Designing a minibinder against the exodeoxyribonuclease 7 small subunit

The target is the exodeoxyribonuclease 7 small subunit from a Caldilineaceae bacterium.

Target sequence: MSKTEDVPQADLIADLTYEAALARLEELLNELETGDLPLDDALTRYEEGVMLAARCERLLEEAALRVRRWQGDEAPADFADWE

Starting binder sequence: NREINRARIILAIRVAILPAIIIILIANDRFAGIDSEEAEEEERRIVEAAEEAAERAFEEAEEAAEPGDEELLEEIEAIRRRFRRFRRRMRRRR

Here is the predicted structure of the unmutated complex.
């Protein structure tokens, strides 16, 4: 029972669209740039920011690969993660 | 695609400044309340290295932007101004 209710932060981020992940990354940067967070809170936000950036990079890379496939005769895939 | 390239440029800046911000915050916390010339010099060196890395990323983004893309250049500058404001704020806390 004690392990079943923790949804890892990575799982929550993995479902975000590009726009949502980017908006949250901006929010985290704003919080960090204010500079008044306790260091532990700043480190937690940094770790989330790293995951958000990685999500954004993956989505951009997937979009770039799909553009290359259009040159190779493949129909566009669903870009639902792009909002 | 142009939209993907613009997004890559802006994301690269955010990816680069994120560690710079946290390095500066860690240094500020680590050296807080320590009144020695050695600690102040070490903090300055760490902070300046992080600043330099961030400024390099801003310059690379400006070079990657298409000539005449004023909206992208203005977005890059806005991010740079916020980072510099953060830096000035952290210096005043010393």
């Amino acid at each position: 029972m004690s392990k079943t209710e923790d949804v890892p932060q990575a799982d929550l981020i993995a479902d975000l669209t590009y726009e949502a992940a980017l908006a949250r990354l901006e929010e985290l940067l704003n919080e960090l740039e204010t500079g008044d967070l306790p260091l532990d809170d700043a480190l937690t936000r940094y770790e989330e920011g790293v995951m958000l950036a990685a999500r954004c990079e993956r989505l951009l890379e997937e979009a770039a690969l799909r553009v290359r496939r259009w040159q190779g005769d493949e129909a566009p895939a669903d870009f639902a993660d792009w909002e | 695609n142009r939209e993907i390239n613009r997004a890559r440029i802006i994301l690269a800046i955010r990816v680069a400044i994120l560690p710079a911000i946290i390095i500066i915050l860690i240094a500020n916390d680590r050296f807080a309340g320590i009144d020695s010339e050695e600690a102040e010099e070490e903090e300055r060196r760490i902070v300046e290295a992080a600043e330099e890395a961030a400024e390099r990323a801003f310059e690379e983004a400006e070079e990657a932007a298409e000539p005449g893309d004023e909206e992208l250049l203005e977005e890059i500058e806005a991010i740079r101004r916020r980072f510099r404001r953060f830096r000035r704020r952290m210096r005043r806390r010393r």

Every structure and binding effect described here is computed rather than measured.

1. Introduced into the starting design, P to V at position 19 produces a predicted gain in binding. Both residues, in the binder's first helix, only graze target Y46. Proline disrupts helical hydrogen bonding, so its removal may steady the helix. Binder I4 and L11 gain target A64 and A53, respectively, while binder I17 slips from target L29. This mutant becomes the parent.

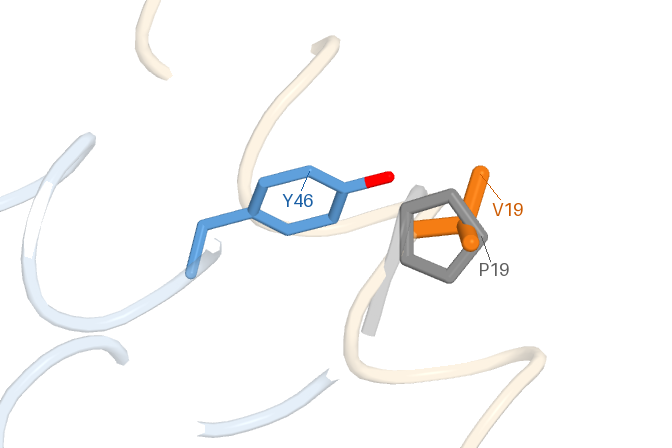
P to V at position 19 beside target Y46, with the old side chain gray, the new one orange and target residues blue. The close-ups each come from a single predicted structure, whose polar contacts are dashed; the description keeps to bonds found in a majority of the models.

2. When A to Y at position 7 and I to L at position 26 are applied, binding should weaken sharply. In the first helix, Y7 keeps target L60 and adds Y18, while position 26 trades target L43 for L39. Binder L18 loses target V50. Either mutation could be disturbing the fit, and neither is kept.

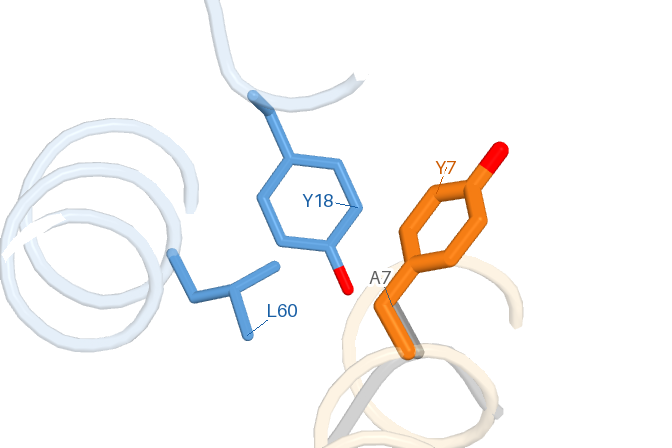
A to Y at position 7, with target Y18 and L60.

3. Here E to K at position 3 and I to F at position 4 are examined. Predicted binding is diminished. Position 3 makes no lasting contact either way. Binder I4 lies against target A63 and A64, whereas F4 meets A63 and V67. The ring may suit the alanine patch less well, but its effect is not isolated. The parent stays.

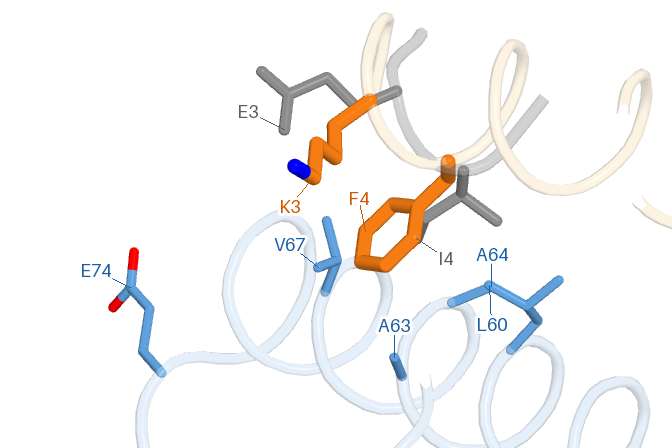
I to F at position 4 and E to K at position 3, with target L60, A63, A64, V67 and E74.

4. Carrying I to T at position 17, the mutant is probably a stronger binder than the parent. In the first helix, I17 only brushes target L29 and E33, while the smaller T17 settles against L29. Binder R93 gains a hydrogen bond to the backbone of target G35, although binder R8 and R82 lose salt bridges to target E61 and E26. Less bulk may let the helix seat better. This is the new parent.

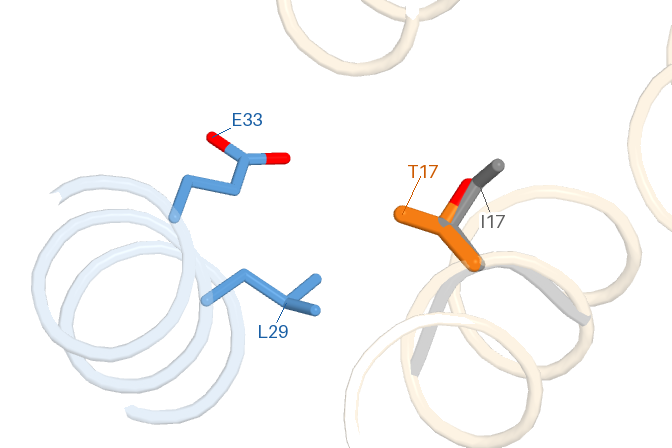
I to T at position 17, with target L29 and E33.

5. The predicted interaction between the target and the variant with I to L at position 22 suffers badly. From the first helix, I22 rests on target A42, L43 and Y46, but L22 misses A42. The side chains are isomers, so shape appears to matter beyond hydrophobicity. Isoleucine stays.

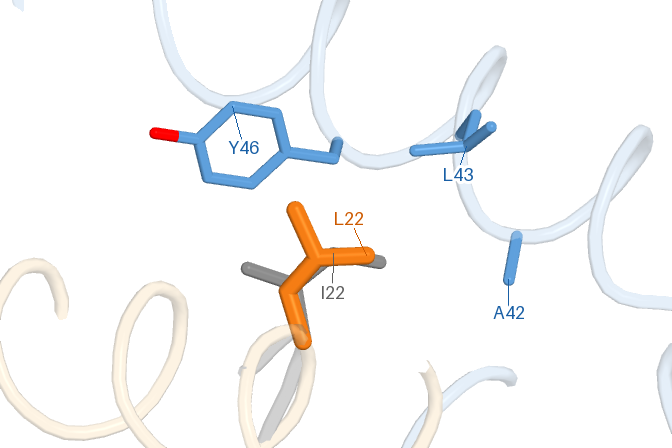
I to L at position 22, with target A42, L43 and Y46.

6. Introduced together, I to L at position 22 and E to R at position 40 produce a large predicted loss in binding. Binder L22 again misses target A42. Position 40, in the second helix, has no lasting target contact with either charge. Mutant 5 suggests that leucine alone suffices for the loss. Both mutations are dropped.

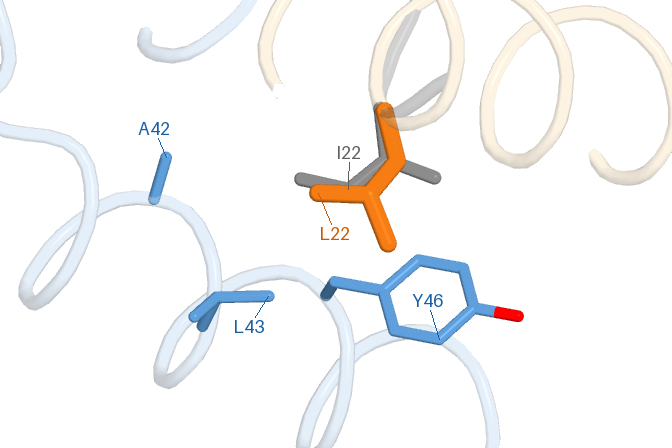
I to L at position 22, drawn against target A42, L43 and Y46.

7. When I to V at position 22 and E to M at position 75 are applied, binding should weaken. The shorter V22 keeps target Y46 but loses A42 and L43. In the third helix, M75 removes a negative charge near target E26 and forms no lasting contact. Lost packing plausibly outweighs any relief from repulsion. The parent stands.

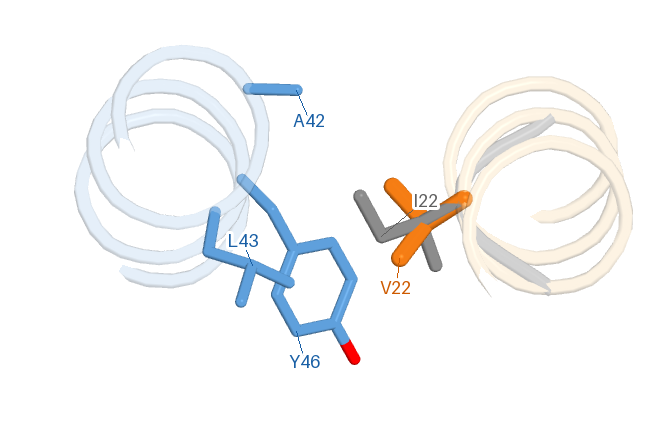
I to V at position 22, with target A42, L43 and Y46.

8. Here R to K at position 14 and I to K at position 22 are examined. Predicted binding is greatly diminished. In the first helix, K14 preserves arginine's salt bridge to target E26 and its contact with L29. Binder K22 retains only target Y46 and brings a charge to a nonpolar patch, making it the likelier cause, though this is untested alone. Neither is adopted.

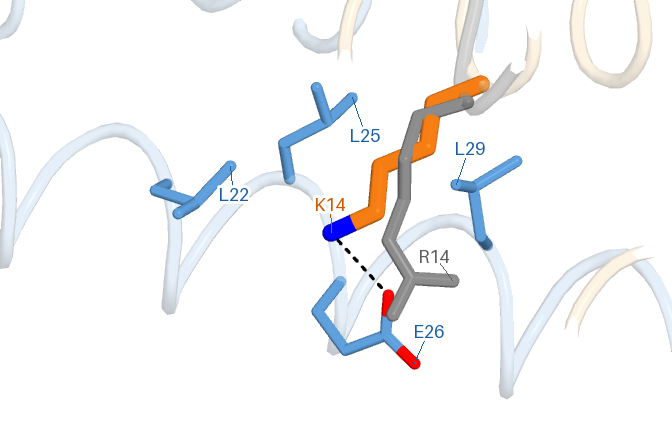
R to K at position 14, with target L22, L25, E26 and L29.

9. Carrying L to V at position 11 and F to L at position 86, the mutant is probably a much weaker binder. In the parent, L11 in the first helix covers target A53, C56 and E57, and F86 in the third leans on target E33. The mutant cannot be placed reliably on the target, so its contacts cannot explain the loss. It is discarded.

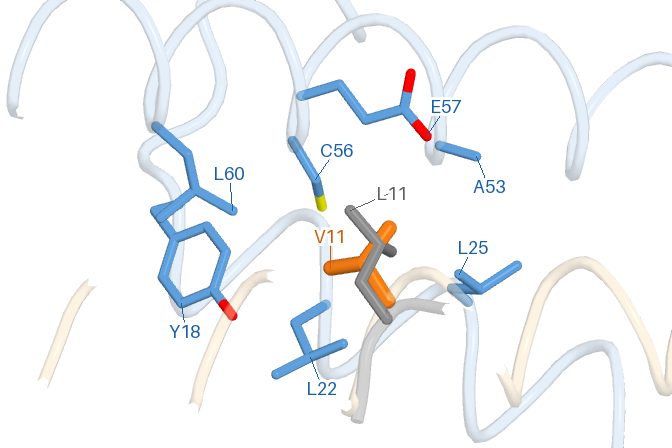
L to V at position 11, with target residues including A53, C56 and E57.

10. The predicted interaction of the variant with A to R at position 7 and R to H at position 93 is essentially unaffected. Binder R7 keeps alanine's contacts with target Y18 and L60 and adds a salt bridge to E19. In the third helix, H93 lacks arginine's hydrogen bond to target G35. The effects may cancel, or both may be small. The parent stays.

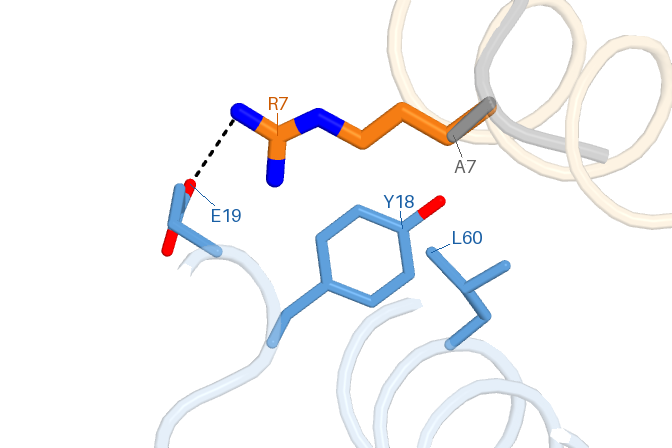
A to R at position 7, with target Y18, E19 and L60.

11. Introduced into the parent, I to M at position 22 produces no net change in predicted binding. Like isoleucine, methionine reaches target A42, L43 and Y46. Its flexible, nonpolar chain apparently covers the patch as leucine and valine do not. With no gain, I22 is retained.

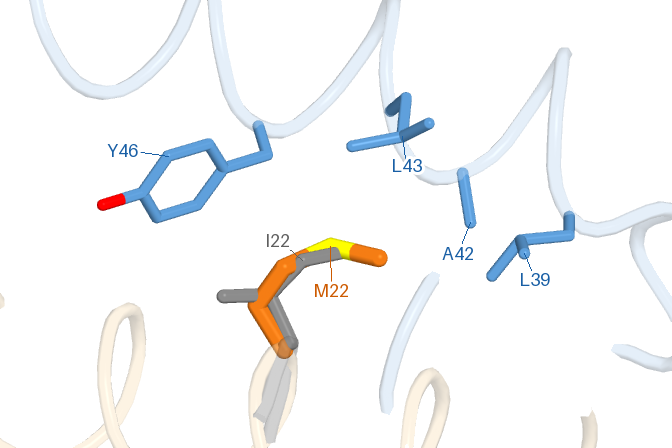
I to M at position 22, with target L39, A42, L43 and Y46.

12. When D to E at position 29 is applied, binding should persist about unchanged. Both acids, in the binder's first helix, touch target L39. The charge is the same and the extra methylene finds no new partner, which may explain the indifference. D29 stays.

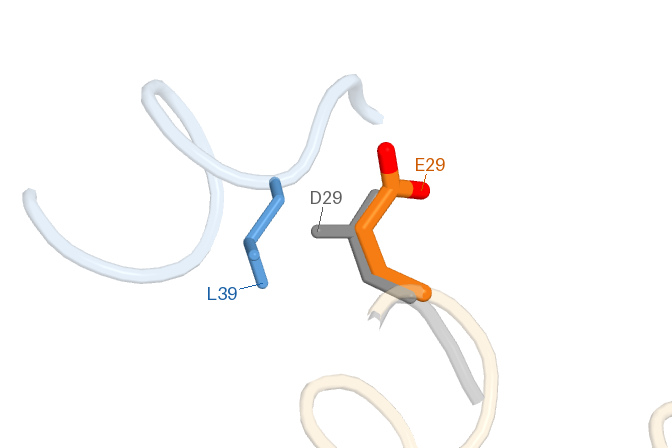
D to E at position 29, with target L39.

13. Here L to A at position 18 is examined. Predicted binding is greatly diminished. From the first helix, L18 spans target L29, Y46, G49 and V50, while A18 reaches only Y46. The target's glycine leaves room for a large side chain, and alanine probably leaves that space empty. Leucine stays.

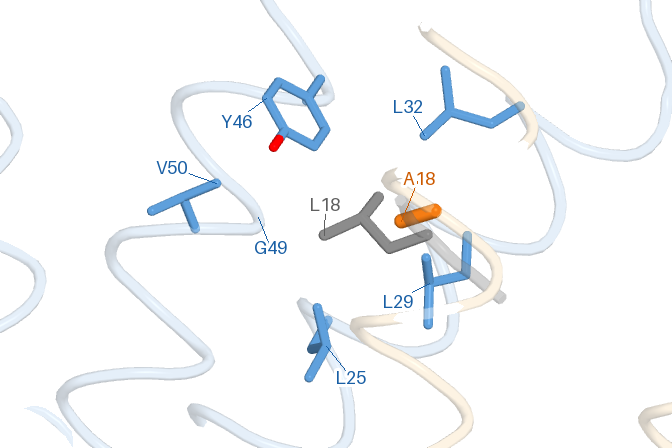
L to A at position 18, with target residues including L29, Y46, G49 and V50.

14. Carrying E to D at position 75, the mutant probably binds much as the parent does. The shorter acid no longer sits close to the like charge of target E26, and binder R8 regains its salt bridge with target E61. Neither change seems to count for much, and E75 is kept.

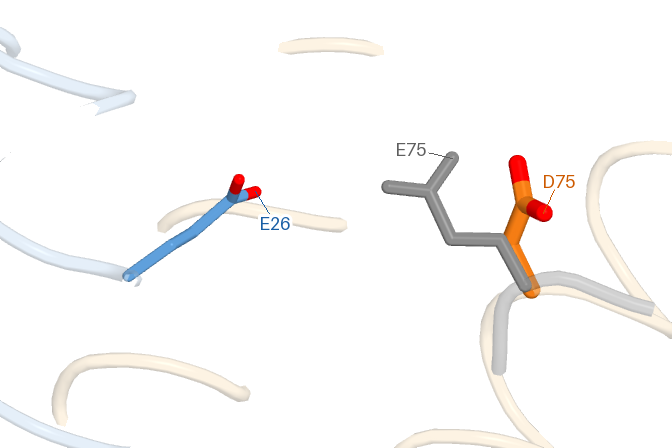
E to D at position 75, with target E26.

15. The predicted interaction of the variant with L to V at position 25 is largely unaffected. In the binder's first helix, L25 skims target L32, L39 and A42, and V25 skims only L39 and A42. Such light contact presumably contributes little. The parent is unchanged.

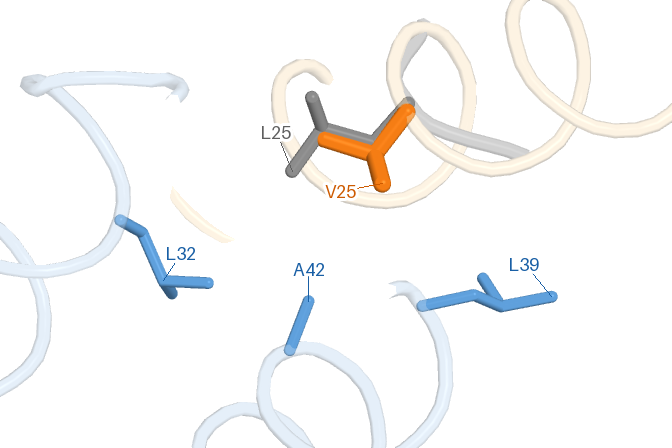
L to V at position 25, with target L32, L39 and A42.

16. Introduced together, I to L at position 10 and I to V at position 21 produce a predicted gain in binding. In the first helix, position 10 has no lasting contact either way, and V21 keeps isoleucine's contacts with target L32 and E33. Binder R14 now also meets target L22 and L25, and binder R82 recovers its salt bridge to target E26. The helices may sit more snugly, but neither mutation can be credited alone. This mutant becomes the parent.

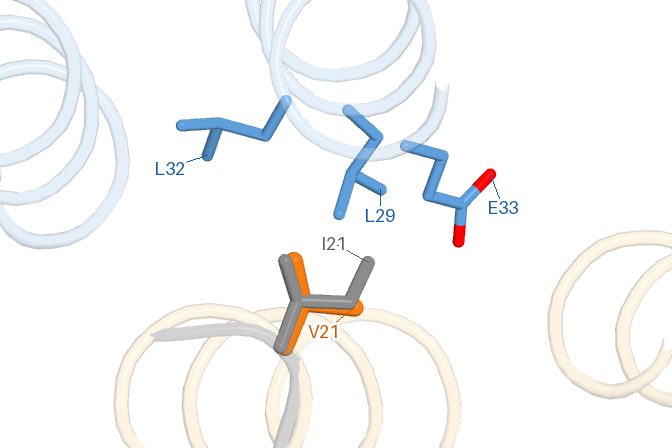
I to V at position 21, with target L29, L32 and E33.

17. When G replaces I at position 22, binding should weaken sharply. Without a side chain, binder G22 loses target A42 and L43 and hardly meets Y46. Glycine probably both empties the patch and loosens the helix. The parent stands.

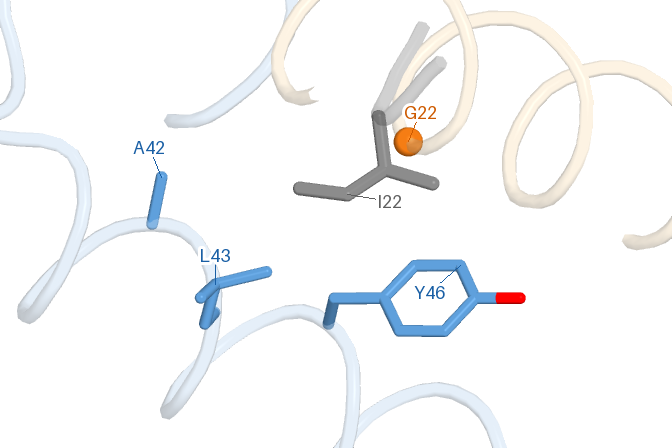
I to G at position 22, with target A42, L43 and Y46.

The best design is mutant 16, which carries L10, T17, V19 and V21 and is predicted to bind far better than the starting design.

Final sequence: NREINRARILLAIRVATLVAVIIILIANDRFAGIDSEEAEEEERRIVEAAEEAAERAFEEAEEAAEPGDEELLEEIEAIRRRFRRFRRRMRRRR

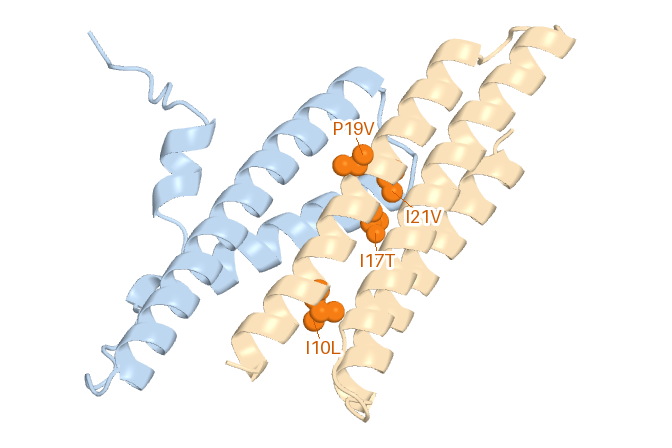
The final complex, with the target pale blue, the binder pale orange and the side chains that differ from the start as orange spheres.

The predictions favor a binder whose first helix lays well-fitted nonpolar side chains along the target's helices. The clearest needs are leucine at position 18, against target L29, Y46, G49 and V50, and isoleucine or methionine at position 22, covering target A42, L43 and Y46. Binder I4, L11 and F86 also seem worth keeping, though each is changed only in a double mutant. Modest side chains suit positions 17 and 21, near target L29, L32 and E33, and valine is preferred to proline at 19.

Charge complements this packing in the final model. Binder R14 pairs with target E26, binder R82 with target E26 and E33, and binder R93 with target D36, while binder R89 and R93 hydrogen-bond to the target backbone. Conservative changes at binder positions 25, 29 and 75 make little predicted difference. The predictions argue against shrinking position 18 and against any residue at 22 that leaves part of its patch uncovered, even one as similar as leucine.